# Minibinder design against a dihydropyrimidine dehydrogenase domain-containing protein from Pseudomonadota

Target sequence: MTERMLKFVSLAQAMPDKRPAPQRRTDFDEIYRAFAQEKAAEQASRCSQCGVPFCQIHCPLQNNIPDWLRLAAEGRWEEAYAVSSSTNSMPEICGRICPQDRLCEGNCVIEKGFESVTIGAVEKHITDLAWARGWIKPITPPLERDQSVGIIGAGPAGLACAERLRRKGYQVAIYDRYDRIGGLLIYGIPNFKLEKDVVLRRGQRLIESGVKFHMNVDVGRDITLGALRQRMMRC

Starting binder: GRLLELNVKIISSKGILDSMIVLVSLYEDDDDDDIREIIQIVLDGAKEGWEMLRDDDDDSYEIIIEAEEFFEDN

A model of the two together, with the target as the first chain:
Amino acid sequence: MTERMLKFVSLAQAMPDKRPAPQRRTDFDEIYRAFAQEKAAEQASRCSQCGVPFCQIHCPLQNNIPDWLRLAAEGRWEEAYAVSSSTNSMPEICGRICPQDRLCEGNCVIEKGFESVTIGAVEKHITDLAWARGWIKPITPPLERDQSVGIIGAGPAGLACAERLRRKGYQVAIYDRYDRIGGLLIYGIPNFKLEKDVVLRRGQRLIESGVKFHMNVDVGRDITLGALRQRMMRC
Amino acid sequence: GRLLELNVKIISSKGILDSMIVLVSLYEDDDDDDIREIIQIVLDGAKEGWEMLRDDDDDSYEIIIEAEEFFEDN
């Protein structure tokens, strides 16, 4: 641990390089390039392992940031993903869109004397690597339940509930009036902050996990809530 | 059998920030503790996120969960 941590004194903060502005203006793809794997481990090693940790305390999901930063610094990427995803169903989305300067990064103990750890960029790297390596698999719950759950709304809350319920073995269906999974992640956040494919792969994983998606169904218009209740009772 | 319906809203002084309806088909003797716990966990995280990011002039954020049950003869 000590060999791979506490390097904030000798290593400056770094973000991944930005893509050139002219290219970004024409393709509207994400602003930053991916970290090289060695660079991500170096940035993770800047964590002081402070014992507090204010980064975790100031995360709405109570993300165990110091532990996966240590694992990343040691090159233990699959374990880092397992820890990062233990409280967070979409870490690579959080790494792209969270205002870390007001949350985990803004409250990092080294921020005042040094620049903070680039927590969001490392989180994004861990999870994008996990996707590339096939570590993020469809959910296979230890027990299949007979009970059905219908969720009206395919936004972030609906997707998070669907994932957790599916892990518990419930049979889950989601209904949404729009044609794409993700809600505001798709329709409200520009592509340069969050590429749509990043959202859609999370939806596809839920489909492969057995979650049924009924898109373009406006509950209250295309089917009444009462009719949906009756359909659910028959199951 | 019975159906549990949870109507869920996250509200601020600026309006409804997020909402969903969750319908759960249950046997008569099933408990719904797991369902309620999962929903509460997801929404507590969302509420805490909104509270941490609110502007100085915002009111506190509120989660409203309204539950209703329907039975087979309904």

All structures and binding outcomes here were computed, and none was measured.

## Round 1: E5→D

E5, on the binder's first strand, formed a salt bridge with target R229. Shortening it to aspartate put the design far behind in the prediction. No reliable pose emerged, leaving it unclear why so conservative an edit cost so much.

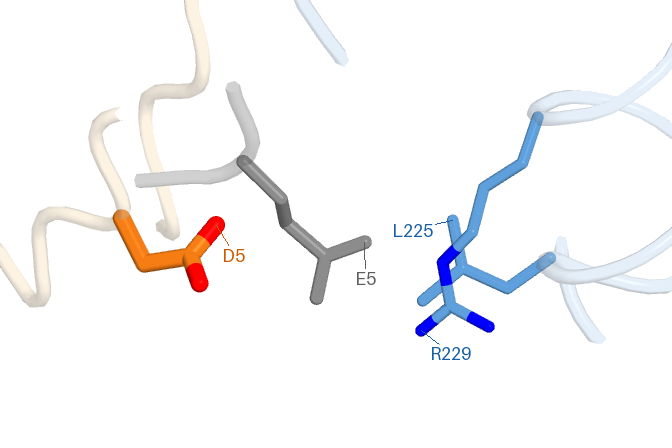
E5→D overlaid on the parent pose near target L225 and R229, with the old side chain gray, the new one orange and target residues blue. The close-ups each come from a single predicted structure, whose polar contacts are dashed; the description keeps to bonds found in a majority of the models.

## Round 2: I38→M / F71→L

Binder helix residue I38 lay against target R164, L165 and K168, while F71, on the third strand, grazed M233. The modelled interface deteriorated sharply. The binder shifted, M38 settled against target Y170, and L71 had no stable contact. The E5 salt bridge and binder S25's backbone pairing with target S148 disappeared, suggesting that one or both edits unseated the strands.

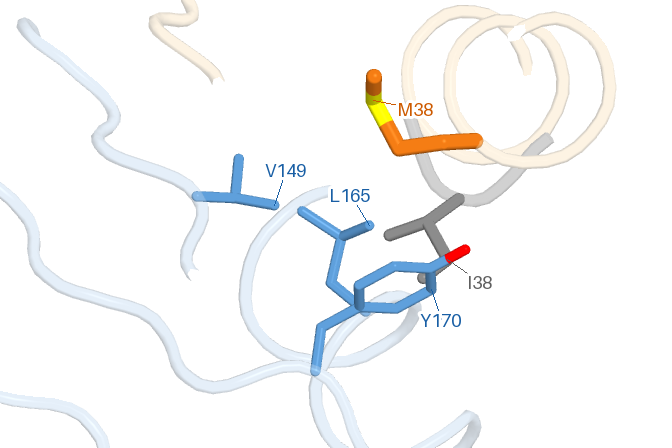
I38→M near target V149, L165 and Y170, with the old binder overlaid on the new pose.

## Round 3: E5→D / I41→M

The aspartate edit at the R229 salt bridge returned, joined by an edit to binder helix residue I41, which only brushed target R164. The predicted effect was negative, and the starting binder remained the parent sequence. M41 rested on R164 and D5 kept the salt bridge, so aspartate could evidently reach its partner. Binder Y27 and V42 lost packing on target D146 and A160 respectively, but other contacts formed, and the cause was uncertain.

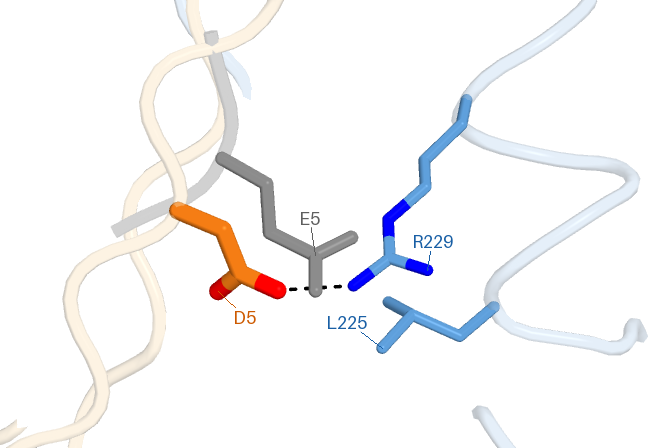
E5→D with target L225 and R229.

## Round 4: S25→G / L26→M

On the binder's second strand, S25 paired with the backbone of target S148 and both touched and hydrogen-bonded to M232. Neighbouring loop residue L26 skimmed target Q147. This variant came out far behind in the prediction and could not be placed with confidence. Glycine removes the hydroxyl and loosens the backbone, which may have frayed the strand, though M26 could also have contributed.

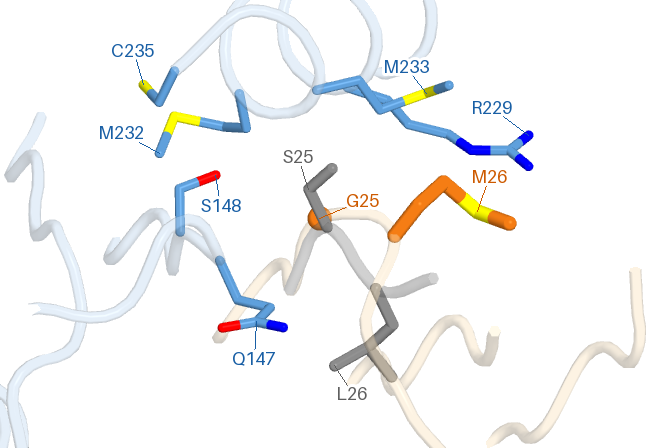
S25→G / L26→M with target Q147, S148, R229, M232, M233 and C235.

## Round 5: I21→L / E48→R

Binder strand residue I21 met target I152 through both backbone hydrogen bonding and side-chain packing, and helix residue E48 leaned on target P60. The predicted effect was strongly negative, with no dependable pose. Leucine favors strands less than isoleucine does, and arginine reverses the charge at position 48; either might have been responsible.

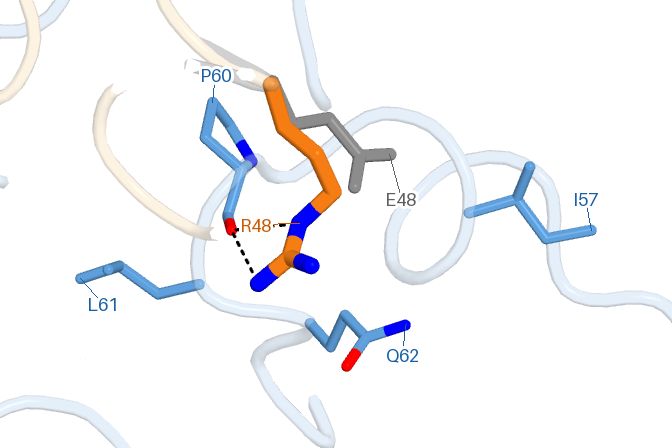
E48→R with target I57, P60, L61 and Q62.

## Round 6: V42→L / F70→Q

V42, in the binder's helix, sat against target A157, A160 and C161, and strand residue F70 lay along target R229. The modelled interface deteriorated severely, and the binder's position became uncertain. Leucine may have crowded the target helix, or glutamine may have been a poor substitute for a ring against arginine.

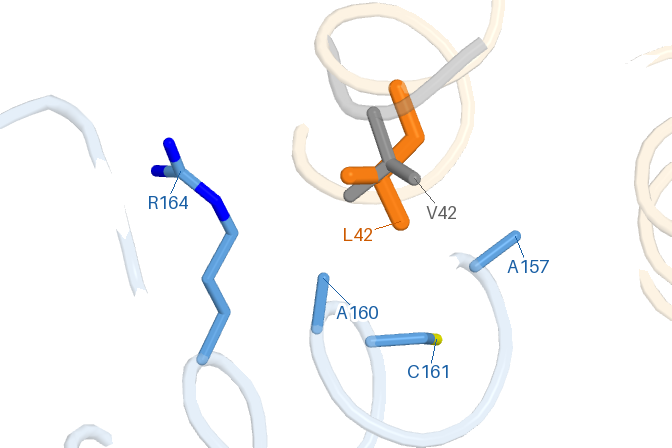
V42→L with target A157, A160, C161 and R164.

## Round 7: E5→A / V22→H

These edits replaced the binder's salt-bridge partner for target R229 and a strand valine that contacted target I151. The pair fell far behind in the prediction. The binder adopted a different pose, with A5 just grazing target G150, L225 and R229 and H22 lacking a steady partner. Losing the charge and placing a polar ring at a hydrophobic site were both plausible causes.

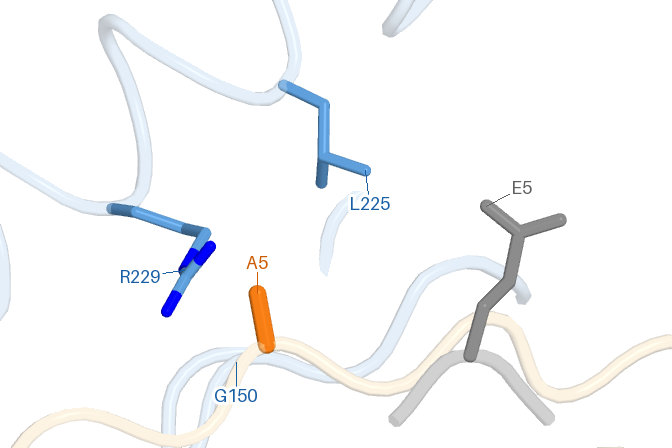
E5→A near target G150, L225 and R229, with the old binder overlaid on the new pose.

## Round 8: L3→Y / G45→Y

L3, on the binder's first strand, touched target R229, M232 and M233, while helix residue G45 made only glancing contact with target P60 and L61. The design came out ahead in the prediction and became the parent sequence.

In a shifted pose, Y3 lay on R229 and M233, and Y45 covered target A160, C161 and R164. Binder S25 let go of M232 but gained hydrogen bonds to target Q147 and S148. A ring in place of glycine probably buried more of the target helix, although neither edit was tested alone.

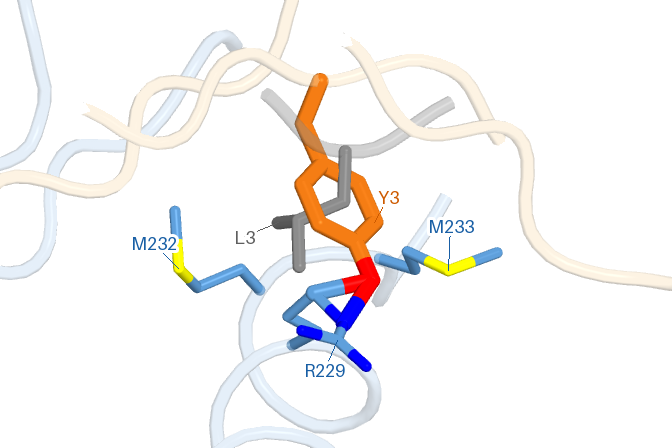
L3→Y with target R229, M232 and M233.

## Round 9: V24→I / A46→L

Binder strand residue V24 nestled against target V149 and Y170, and helix residue A46 lightly touched target A157 and C161. Enlarging both had a large negative predicted effect. I24 merely skimmed target S148, V149 and M232, and L46 only brushed A157. Binder M20 and V22 also lost contact with target C161 and I151 respectively, as though the added bulk had pried the surfaces apart.

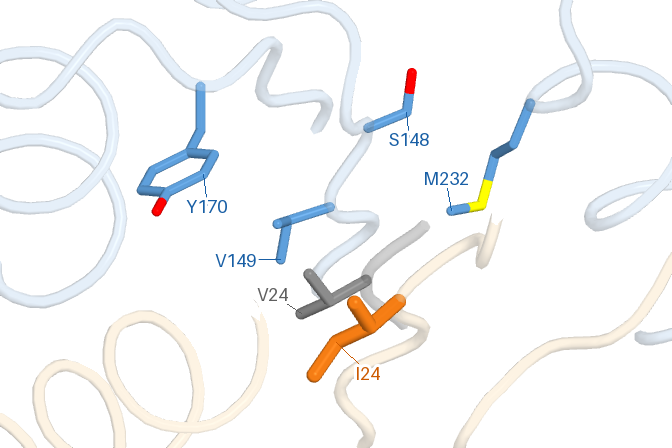
V24→I with target S148, V149, Y170 and M232.

## Round 10: Y3→D / Y27→A

Binder Y3 rested on target R229 and M233, while loop residue Y27 hydrogen-bonded to target D146 and lay against Q147. Without these tyrosines, the modelled interface deteriorated greatly. D3 found a salt bridge with target R234 and A27 still touched Q147, but the D146 bond vanished, along with binder E72's salt bridge to R229 and hydrogen bonds from S25. The new charge pair apparently could not offset those losses.

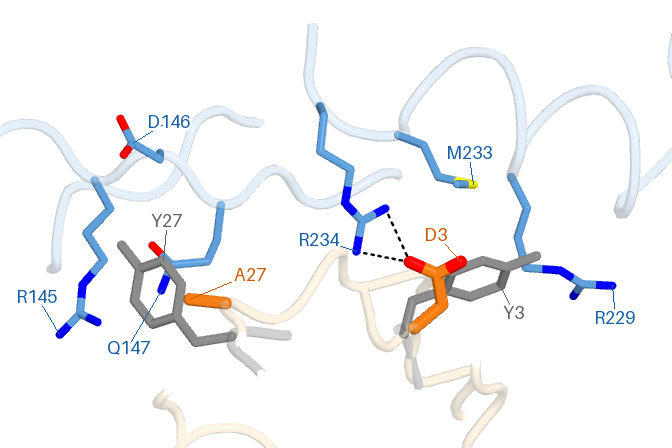
Y3→D / Y27→A with target R145, D146, Q147, R229, M233 and R234.

## Round 11: Y27→M

This time binder Y27, with its hydrogen bond to target D146 and packing on Q147, was changed alone. The variant landed far behind in the prediction. M27 touched both target residues but lacked the hydrogen bond, and binder S25 lost its backbone bond to Q147. New bonds elsewhere did not compensate, suggesting that this polar loop needed tyrosine's hydroxyl or rigid ring.

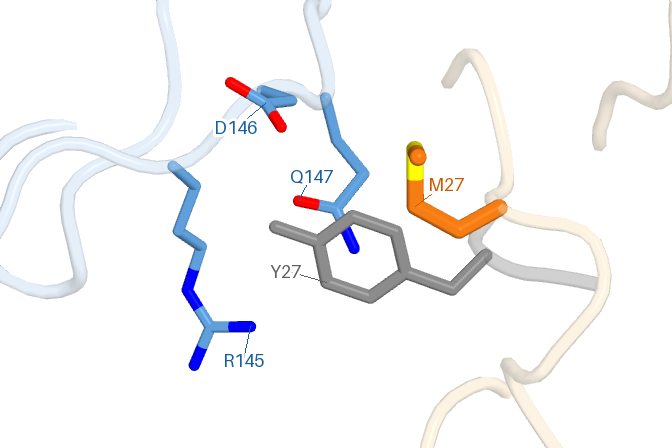
Y27→M with target R145, D146 and Q147.

## Round 12: E37→R

E37, in the binder's helix, formed a salt bridge with target K168. Reversing its charge had a positive predicted effect, and R37 was carried into the parent sequence. The arginine made no lasting contact with the target, so the contacts did not explain the gain, though the salt bridge was evidently dispensable.

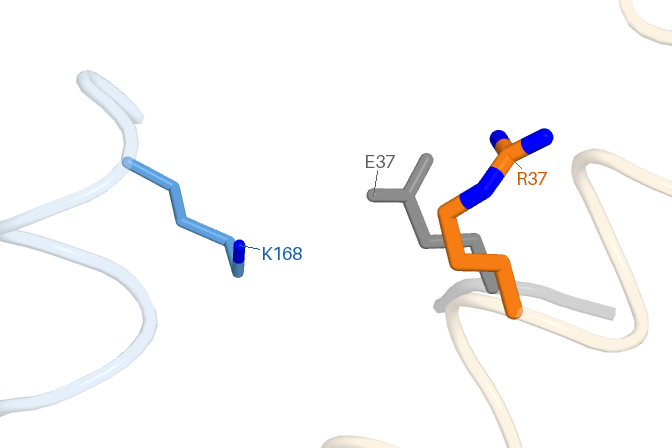
E37→R with target K168.

## Round 13: E51→V / D73→E

Binder helix residue E51 lay on target P60, and D73, near the binder's C-terminus, grazed target M233. The predicted effect was essentially neutral, and the parent sequence was retained. V51 touched both P60 and L61, while E73 had no steady contact. Both positions seemed tolerant, unless their effects cancelled.

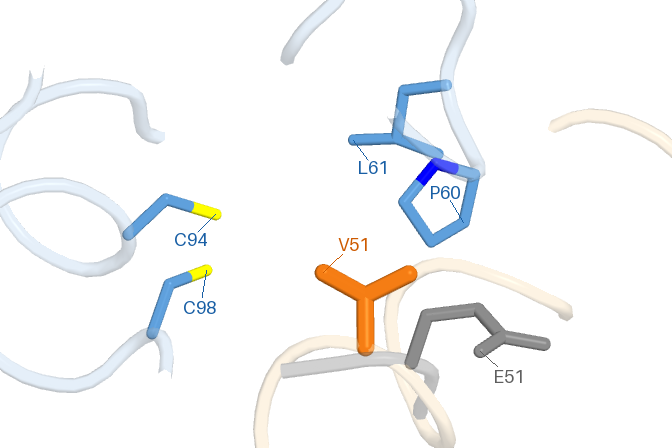
E51→V with target P60, L61, C94 and C98.

## Round 14: K47→F / M52→I

In the binder's helix, K47 contacted target P60, and M52 reached a hydrophobic patch formed by target M90, I93, C94 and I97. The design dropped far behind in the prediction. F47 covered P60 and L61, while I52 kept M90 but traded the rest of the patch for target P156 and L185. Branched isoleucine may have lacked methionine's reach and flexibility, although F47 could share the blame.

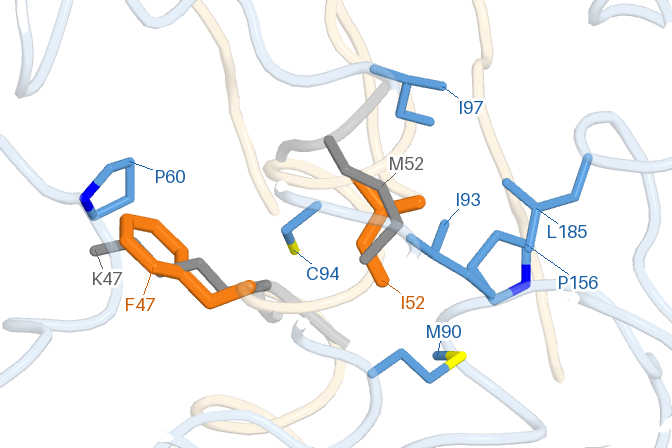
K47→F / M52→I with target P60, M90, I93, C94, I97, P156 and L185.

## Round 15: I21→F / E72→Y

Binder I21 paired with target I152 and packed against it and L225. E72, on the third strand, made a salt bridge with target R229 and a hydrogen bond to Q230. The modelled interface deteriorated. F21 preserved the isoleucine's contacts, whereas Y72 exchanged its polar bonds for packing on R229 and M233. That exchange was a likely cost, but binder L23 also lost its contact with I152, perhaps because of the nearby F21 ring.

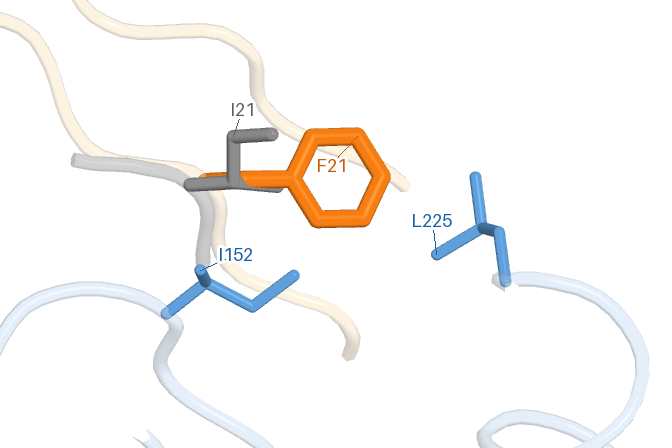
I21→F with target I152 and L225.

## Round 16: S25→T / D56→P

Binder S25 hydrogen-bonded to target Q147 and S148. Loop residue D56 touched target R102 and bonded to it through the backbone, but sat close to the like charge of target D101. The modelled interface improved, and both edits were kept.

T25 preserved the hydrogen bonds and added packing on target M232. P56 fitted against target P99, R102 and L103, and binder D57 gained a salt bridge with R102. Threonine's preference for strands, relief of charge repulsion and a stiffer loop could each have helped.

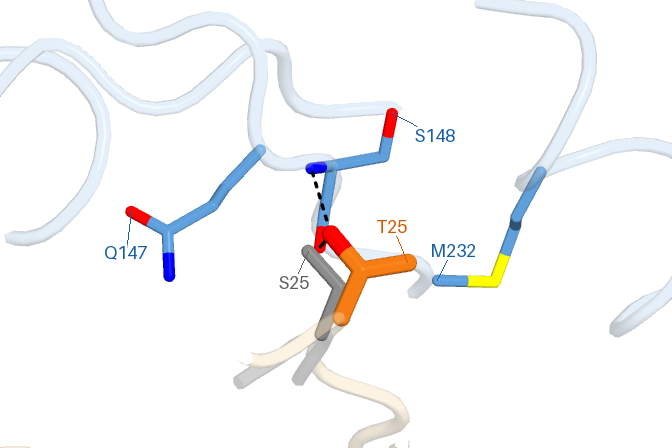
S25→T with target Q147, S148 and M232.

## The final design and what the target favors

The best design combined L3→Y / S25→T / E37→R / G45→Y / D56→P. It came out far ahead of the starting binder in the prediction, with a confidently modelled interface.

Final binder: GRYLELNVKIISSKGILDSMIVLVTLYEDDDDDDIRRIIQIVLDYAKEGWEMLRDPDDDSYEIIIEAEEFFEDN

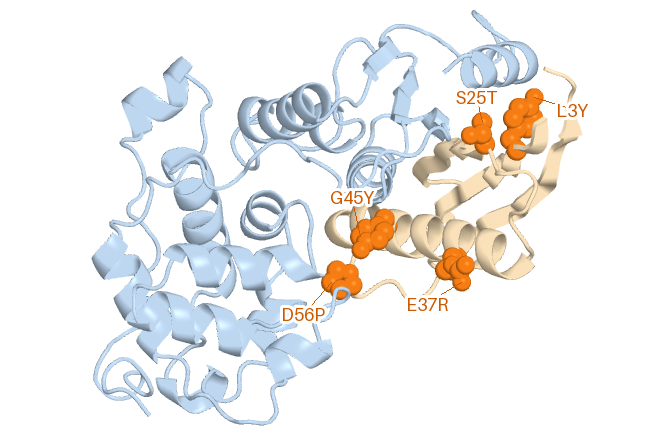
The final complex, with the target pale blue, the binder pale orange and side chains that differ from the start shown as orange spheres.

The predictions favor a binder strand that extends the target's sheet, with I21, L23 and T25 pairing with target I152, G150 and S148. This strand suits compact hydrophobic side chains, including V22 and V24, followed by a small hydroxyl-bearing residue at 25. Tyrosine is preferred at binder position 27, beside the target's polar D146–Q147 loop.

Target R229 is best served by binder glutamates at 5 and 72 and aromatic rings at 3 and 70. On the binder's helix, the models favor I41 and a large ring at 45 against the target helix around R164, and flexible, hydrophobic M52 against target C94, I97 and L185. In the following binder loop, proline at 56, flanked by D55 and D57, complements target R102. Binder position 37 needs no salt bridge.

The clearest edits to avoid are E5→D and Y27→M, each strongly unfavorable in the prediction on its own. Glycine at 25, histidine at 22, isoleucine at 52 and extra bulk at 21, 24, 42 or 46 also appeared in disfavored designs, but only alongside other edits, so those warnings are less certain.